The starting design is a 67-residue minibinder that lies against a bacterial adenylate cyclase. Its first helix supplies most of the interface, while a loop and the second helix reach a neighboring patch. All structures and binding effects described here are computed, not measured.

Target sequence: MTYIDITKIELSHDRLEKLLEQRLGNLDNKKLVAEIDQRIWDLYGEEWCVLFTDLAGFSKQAKDYGIIHFLQTIKESEKMFSPIIEKYDGFVVKSEGDSLIVIFRSPKKAIKCVVEMQYTSQKYNVDRPDVDQIHLCTGMGWGKILRIPGKTVDVFGEEVNFAAKLGEDTAKSGEILITERLAQNFPEVEQIDIVEFGSINSGKQKVFKAIY

Starting binder sequence: GQEERDKRLLDLLLELMEARKEYHRAKYAWASPLTDSPKEIRENYRRVIRSEEKKNRIEEQIEEVLQ

Backbone model:
């Protein structure tokens, strides 16, 4: 790896940081802010389906049963979900213990993936005592988001925020919660329907639930 | 003893998971503001800095426990 190659990696992250610092220094100049925003979106804006997962009760189980159980649960969930995500061409952006962030080019593949993940965890649980069960919560969104390439990929955007709130904060075990934008563009998938399921963002964003 | 060390490590790992989630949420708010308010944008930037520092401190504490 040459100095130029290292600089290119740093420039992709560094370039966004420089644009954001320039933006911060010029907030009162609305025309310049709008120009900077457009440039950021031109450089990093891509259309993706995003999936957030969480394991209900994970922290309590970890505290009740200790660090080995904590590590075992993470290992088992990875073993269960990684092959399914790969099967449907998902890209894992982050793995944060009991939580995954996954992005997909195809909303249809993303929906099939999450449904299979839910069925697989439910089947896994049937033969196990409660303490060993994996209770998968899921939230999904779709739209233009910022995808920052580099040593590790990162994703940002309002739709990413909404999907995160659904998957990490709102969904119960077995639920697949869906942002309003994904619902408005929901792909046709056999035997999968959606229903309205409340709201987030102080009532400004409707939430939908997949019936599978 | 070992039991107390394992409990402290577990507590730090759970705390790190939450700190990493807050850091990502702070970055999302900073990179994709919902308003044109200069004060809110500056506060979101400070939130990114504070959350990153907290995450890093927890990581250092974990390294100290593992030494």
């Amino acid at each position: 790896m040459t100095y130029i190659d290292i600089t290119k990696i740093e420039l992709s992250h560094d370039r966004l940081e420089k644009l954001l610092e320039q933006r911060l220094g010029n907030l009162d100049n609305k025309k310049l802010v709008a120009e900077i925003d457009q440039r950021i979106w031109d450089l990093y804006g891509e259309e993706w389906c995003v999936l957030f997962t969480d394991l209900a009760g994970f922290s309590k189980q970890a505290k009740d049963y200790g660090i080995i159980h904590f590590l075992q649960t993470i290992k088992e969930s990875e073993k269960m979900f990684s092959p399914i995500i790969e099967k449907y061409d998902g890209f894992v952006v982050k793995s944060e213990g009991d939580s995954l962030i996954v992005i997909f080019r195809s909303p249809k593949k993303a929906i099939k993936c999450v449904v299979e993940m839910q069925y697989t965890s439910q089947k896994y649980n049937v033969d196990r005592p409660d303490v060993d069960q994996i209770h998968l919560c899921t939230g999904m969104g779709w739209g233009k988001i910022l995808r920052i390439p580099g040593k590790t990929v990162d994703v940002f955007g309002e739709e990413v925020n909404f999907a995160a709130k659904l998957g990490e904060d709102t969904a119960k075990s077995g639920e697949i919660l869906i942002t309003e934008r994904l619902a408005q563009n929901f792909p046709e998938v056999e035997q999968i329907d959606i229903v309205e399921f409340g709201s987030i963002n102080s009532g400004k964003q409707k939430v939908f639930k997949a019936i599978y | 003893g070992q039991e107390e060390r394992d409990k402290r490590l577990l507590d730090l790992l759970l705390e790190l998971m939450e700190a990493r989630k807050e850091y990502h949420r702070a970055k999302y708010a900073w990179a994709s503001p919902l308003t044109d308010s200069p004060k809110e944008i500056r506060e979101n930037y400070r939130r990114v800095i504070r959350s990153e520092e907290k995450k890093n401190r927890i990581e250092e504490q974990i390294e100290e426990v593992l030494q």

Each mutant alters the best design so far, initially this starting binder, and is compared with it.

Problem: What happens when the first helix takes p.Leu10Ile, p.Leu14Met and p.Lys27Arg?

Solution: The mutant is a poorer predicted binder. Originally, both leucines rest against target Ala62 and Phe70, and Lys27 pairs with target Asp154. Reshaping the leucines may spoil their fit, but no reliable pose emerges to show which change matters.

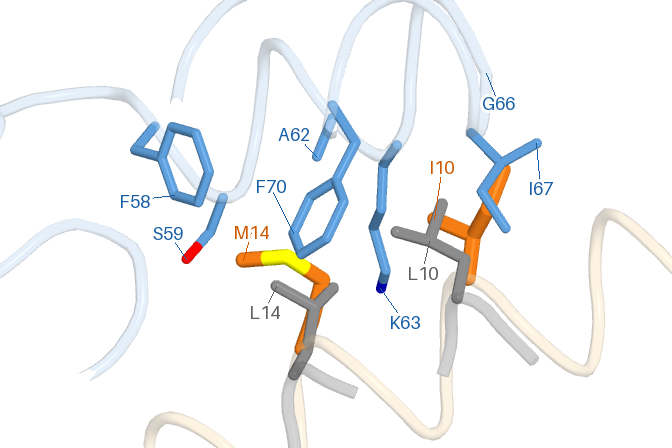
The p.Leu14Met and p.Leu10Ile sites beside target Ala62, Ile67 and Phe70, with old side chains gray, new ones orange and target residues blue. Here and below, any dashes link polar atoms that lie close in one sampled model; the text follows the consensus of the predictions, so the two can differ.

Problem: How do p.His24Asn, p.Lys27Arg and p.Tyr28Trp, all in the first helix, fare together?

Solution: They give a better predicted binder, which becomes the best design so far. Asn24 preserves histidine's hydrogen bond to target Glu96. Arg27 retains the salt bridge to target Asp154, though it nears the like-charged target Lys94. Trp28 still touches target Phe156 and Val160, leaves Asn161, reaches Phe52, Ile101 and Ala164, and hydrogen-bonds to the Val155 backbone. Its larger ring may offset the loss of binder Arg20's salt bridge to target Glu96, but no mutation is tested alone here.

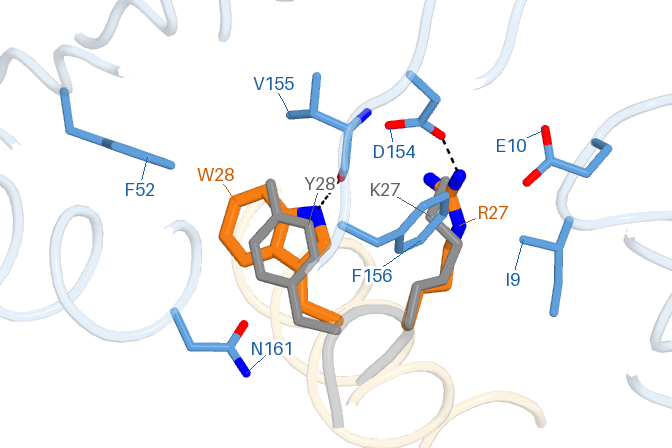
The p.Tyr28Trp and p.Lys27Arg sites with target Phe52, Asp154, Val155 and Phe156.

Problem: What follows from p.Leu13Ile, p.Asn24Glu and p.Glu52Asp?

Solution: Predicted binding is poorer. In the first helix, Ile13 keeps target Phe70 but loses Ile67. Glu24 gains a salt bridge to target Lys94, yet sits near the acidic Glu96 and Asp154, where repulsion may cancel that benefit. Position 52, in the second helix, has no lasting contact either way.

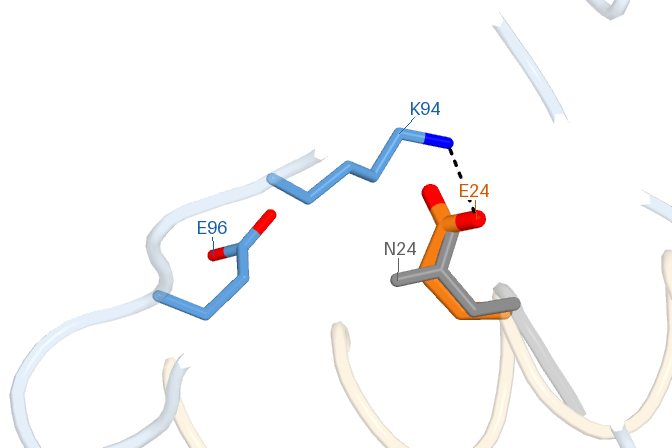
The p.Asn24Glu site with target Lys94 and Glu96.

Problem: What does p.Ser32Leu do in the loop?

Solution: The mutant is a comparable predicted binder and is not kept. Serine only grazes target Glu158 and Asn161, whereas leucine leans on target Trp41 and Gly157. New contact does not guarantee a gain.

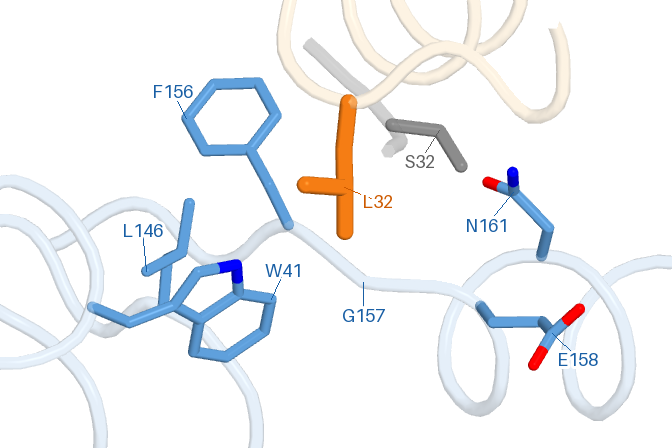
The p.Ser32Leu site with target Trp41, Gly157, Glu158 and Asn161.

Problem: How does the first helix respond to p.Arg25Trp?

Solution: Predicted binding hardly moves, so arginine stays. Its salt bridges to target Glu168 and Asp169 give way to packing against Ala164 and Lys165 and a hydrogen bond to Glu168, apparently an even trade.

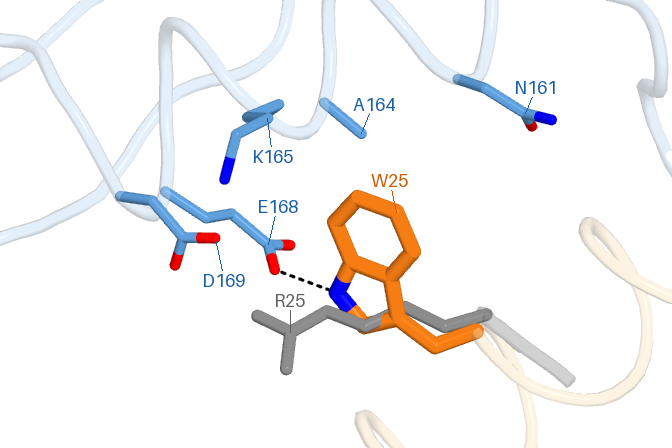
The p.Arg25Trp site with target Ala164, Lys165, Glu168 and Asp169.

Problem: Does p.Ala29Tyr, late in the first helix, change anything?

Solution: It is neither a better nor a poorer predicted binder, and is set aside. Tyrosine settles against target Asn161, which alanine merely brushes, but this polar neighbor probably offers a ring little reward.

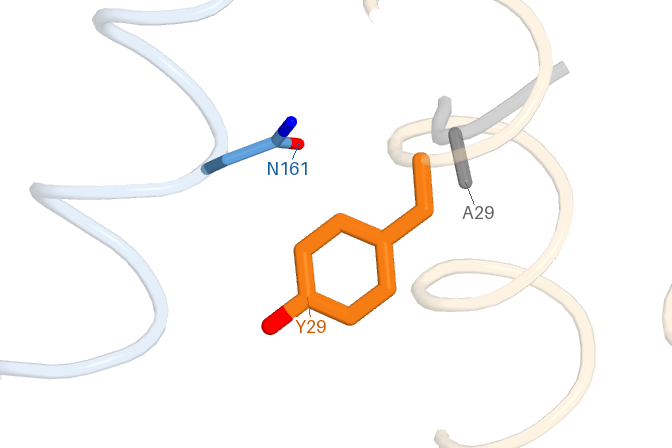
The p.Ala29Tyr site with target Asn161.

Problem: What comes of p.Leu13Trp, p.Met17Ser and p.Arg25Ser along the first helix?

Solution: The result is a far poorer predicted binder, with no dependable pose. Tryptophan may crowd leucine's place against target Ile67 and Phe70. The serines are probably too short to replace methionine's packing on target Phe58 or arginine's salt bridges.

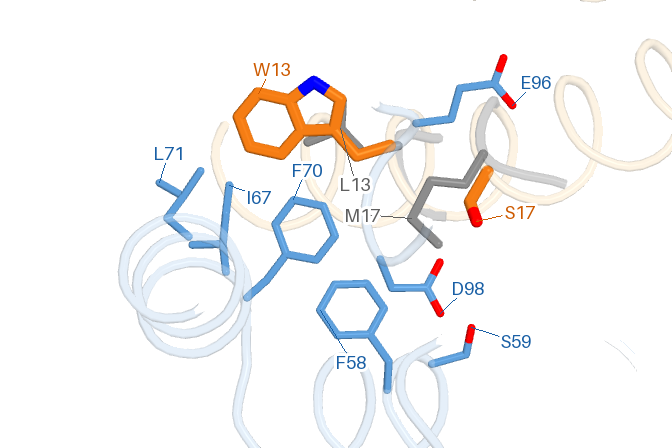
The p.Leu13Trp and p.Met17Ser sites with target Phe58, Ile67, Phe70 and Asp98.

Problem: How about p.Arg25Asp, p.Arg27Glu and p.Ala31Gly in the same helix?

Solution: This mutant is a much poorer predicted binder. Acids replace the arginines that paired with target Glu168, Asp169 and Asp154, and glycine removes the methyl group touching target Phe156. Repulsion, lost packing or a looser helix could contribute, but the pose is too uncertain to tell.

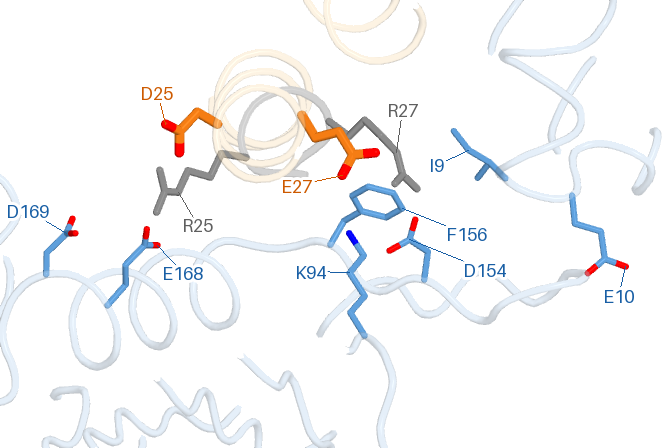
The p.Arg27Glu and p.Arg25Asp sites with target Asp154, Glu168 and Asp169.

Problem: What is the effect of p.Asp6Arg, p.Arg25Ser and p.Glu52Leu, spread over both helices?

Solution: Together they make a poorer predicted binder. Arg6 touches target Ile67 as aspartate did, and position 52 still has no stable partner. Ser25 forfeits the salt bridges with nothing in exchange, a plausible cost. The binder also shifts, with Asn24 leaving target Lys94 and Arg42 meeting target Leu27.

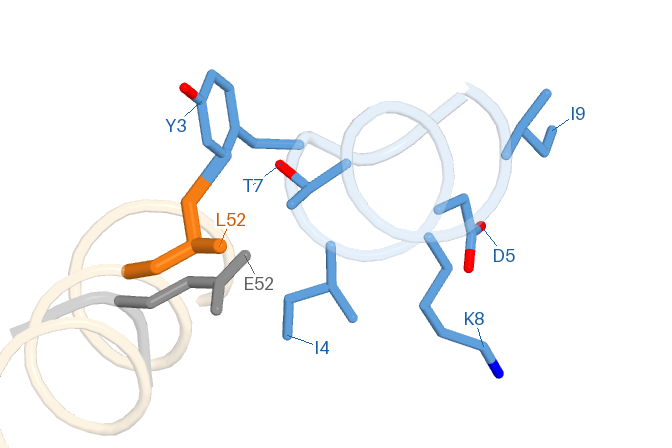
The p.Glu52Leu site with target Tyr3, Ile4, Asp5 and Lys8.

Problem: What does p.Leu10His do alone in the first helix?

Solution: It yields a poorer predicted binder that cannot be placed reliably. Leucine nestles among target Ala62, Gly66, Ile67 and Phe70, a nonpolar patch that probably suits a polar ring badly.

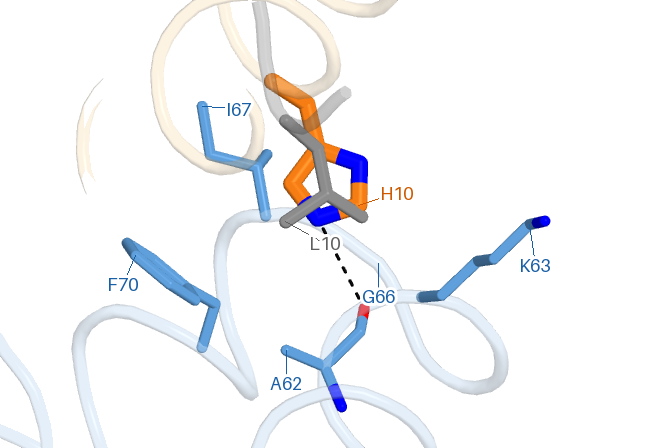
The p.Leu10His site with target Ala62, Gly66, Ile67 and Phe70.

Problem: How does p.Tyr45Leu play out in the second helix?

Solution: Predicted binding is about level, and tyrosine remains. Its ring lies against target Leu24, which the new leucine scarcely reaches, so this contact seems to contribute little.

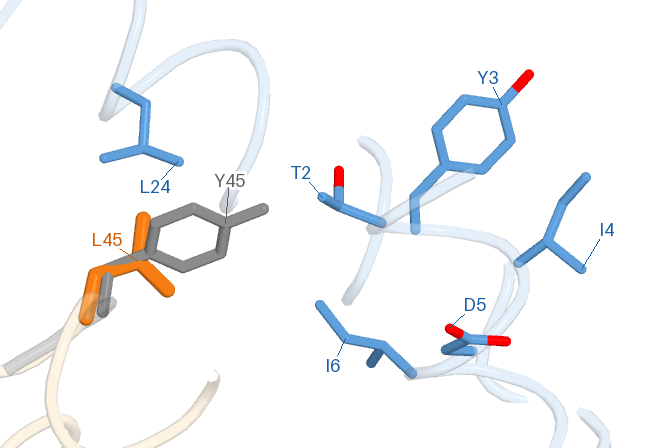
The p.Tyr45Leu site with target Ile4, Ile6 and Leu24.

Problem: What results from p.Ala31Val at the end of the first helix?

Solution: This far better predicted binder becomes the best design so far. Valine touches target Phe156 just as alanine did, but its neighbors gain. Binder Trp30 reaches target Leu24, the binder's Ser32 backbone hydrogen-bonds to target Asn161, and binder Leu34 meets target Phe162. The extra nonpolar bulk may seat the helix end and loop more snugly.

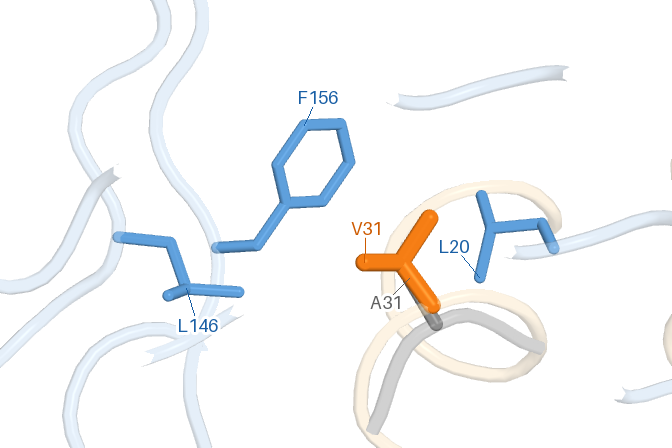
The p.Ala31Val site with target Leu20, Leu146 and Phe156.

Problem: Where do p.Leu9Tyr, p.Met17Ala and p.Arg42His lead?

Solution: They lead to a far poorer predicted binder. Tyr9 keeps leucine's contact with target Ile67. Ala17 loses target Phe58 and Asp98 and only skims Gly97, probably leaving a gap. In the second helix, His42 adds contact with target Leu24 but surrenders a salt bridge to Asp28. Either loss could matter.

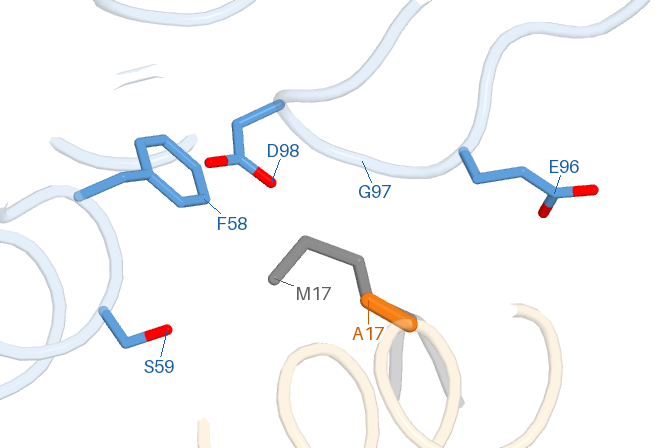
The p.Met17Ala site with target Phe58, Gly97 and Asp98.

Problem: What happens with p.Arg27Glu, p.Trp28Phe and p.Trp30Tyr, late in the first helix?

Solution: The mutant is a similar predicted binder and is not adopted. Glu27 loses the salt bridge to target Asp154. Phe28 gives up target Ile101 and the Val155 hydrogen bond but holds Phe52, Phe156, Val160 and Ala164. Tyr30 leaves target Leu24 and hydrogen-bonds to the Leu20 backbone. The contacts do not fully explain the tie, though the lost ones appear dispensable in this combination.

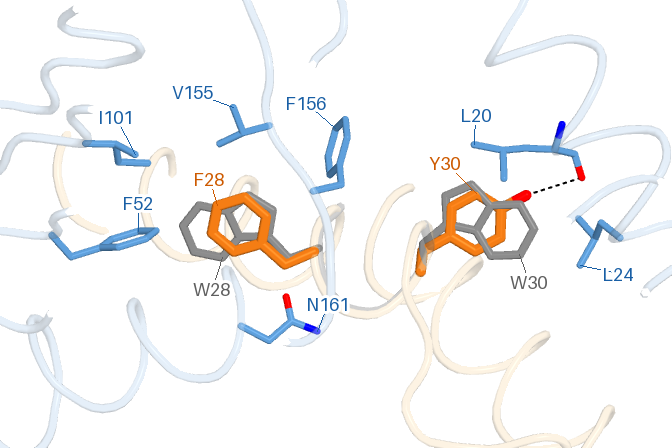
The p.Trp28Phe and p.Trp30Tyr sites with target Leu20, Leu24, Phe52 and Phe156.

Problem: What does p.Leu14Glu do midway along the first helix?

Solution: It makes a much poorer predicted binder. Leucine fits against target Ser59, Ala62, Lys63 and Phe70, while glutamate keeps only Lys63. A charged group is probably ill suited to covering the nonpolar part of this surface.

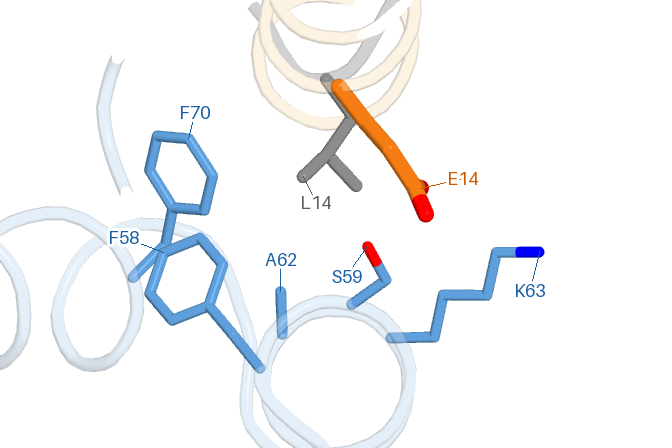
The p.Leu14Glu site with target Ser59, Ala62, Lys63 and Phe70.

Problem: How does the first helix fare with p.Met17Gln, p.Lys21Arg and p.Arg27Leu?

Solution: Predicted binding is far poorer. Gln17 trades methionine's packing, including that on target Phe58, for a hydrogen bond to target Asp98. Arg21 reproduces lysine's bonds to target Asp54, Asp98 and Ser99. Leu27 keeps target Phe156 but loses Asp154, and the binder loop loses contacts with target Asn161 and Phe162. Since losing the Asp154 bridge was tolerated earlier, position 17 is a likely but unproven cause.

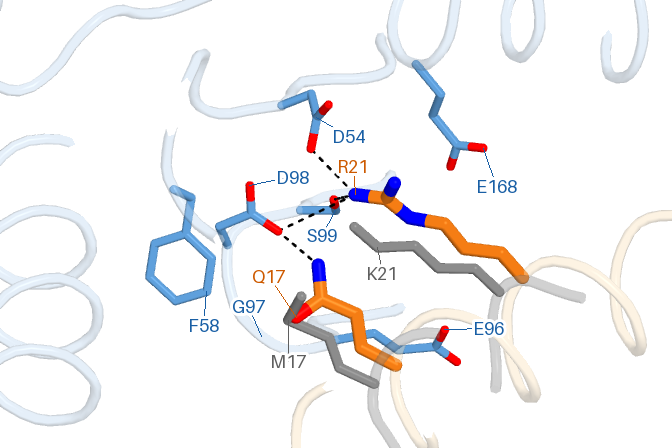
The p.Met17Gln and p.Lys21Arg sites with target Asp54, Phe58, Asp98 and Ser99.

The best design overall carries p.His24Asn, p.Lys27Arg, p.Tyr28Trp and p.Ala31Val. It is a far better predicted binder than the start, with a confidently modelled interface.

Final binder sequence: GQEERDKRLLDLLLELMEARKEYNRARWAWVSPLTDSPKEIRENYRRVIRSEEKKNRIEEQIEEVLQ

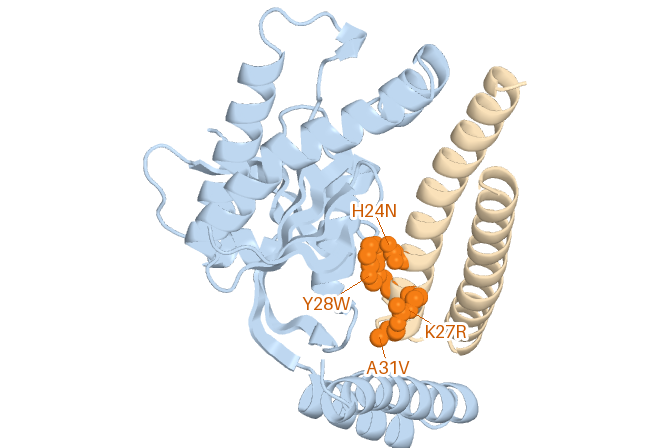
The final complex, with the target pale blue, the binder pale orange and side chains that differ from the start as orange spheres.

For this target, the predictions favor nonpolar anchors along the binder's first helix: leucines at 10 and 14 against target Ala62 and Phe70, an aromatic ring at 28 against target Phe52 and Val160, and valine at 31 on target Phe156. Methionine at 17 also looks important, though it was only changed alongside other residues. Between the anchors, the favored design places a positive side chain at 21 by target Asp54 and Asp98, and a neutral hydrogen-bonding one at 24 by target Glu96. Binder positions 25, 27, 29, 32 and 45 allow some variation. The predictions argue against histidine at 10 and glutamate at 14 and, less directly, against small or polar residues at 17, an acid at 24, and serine or aspartate at 25.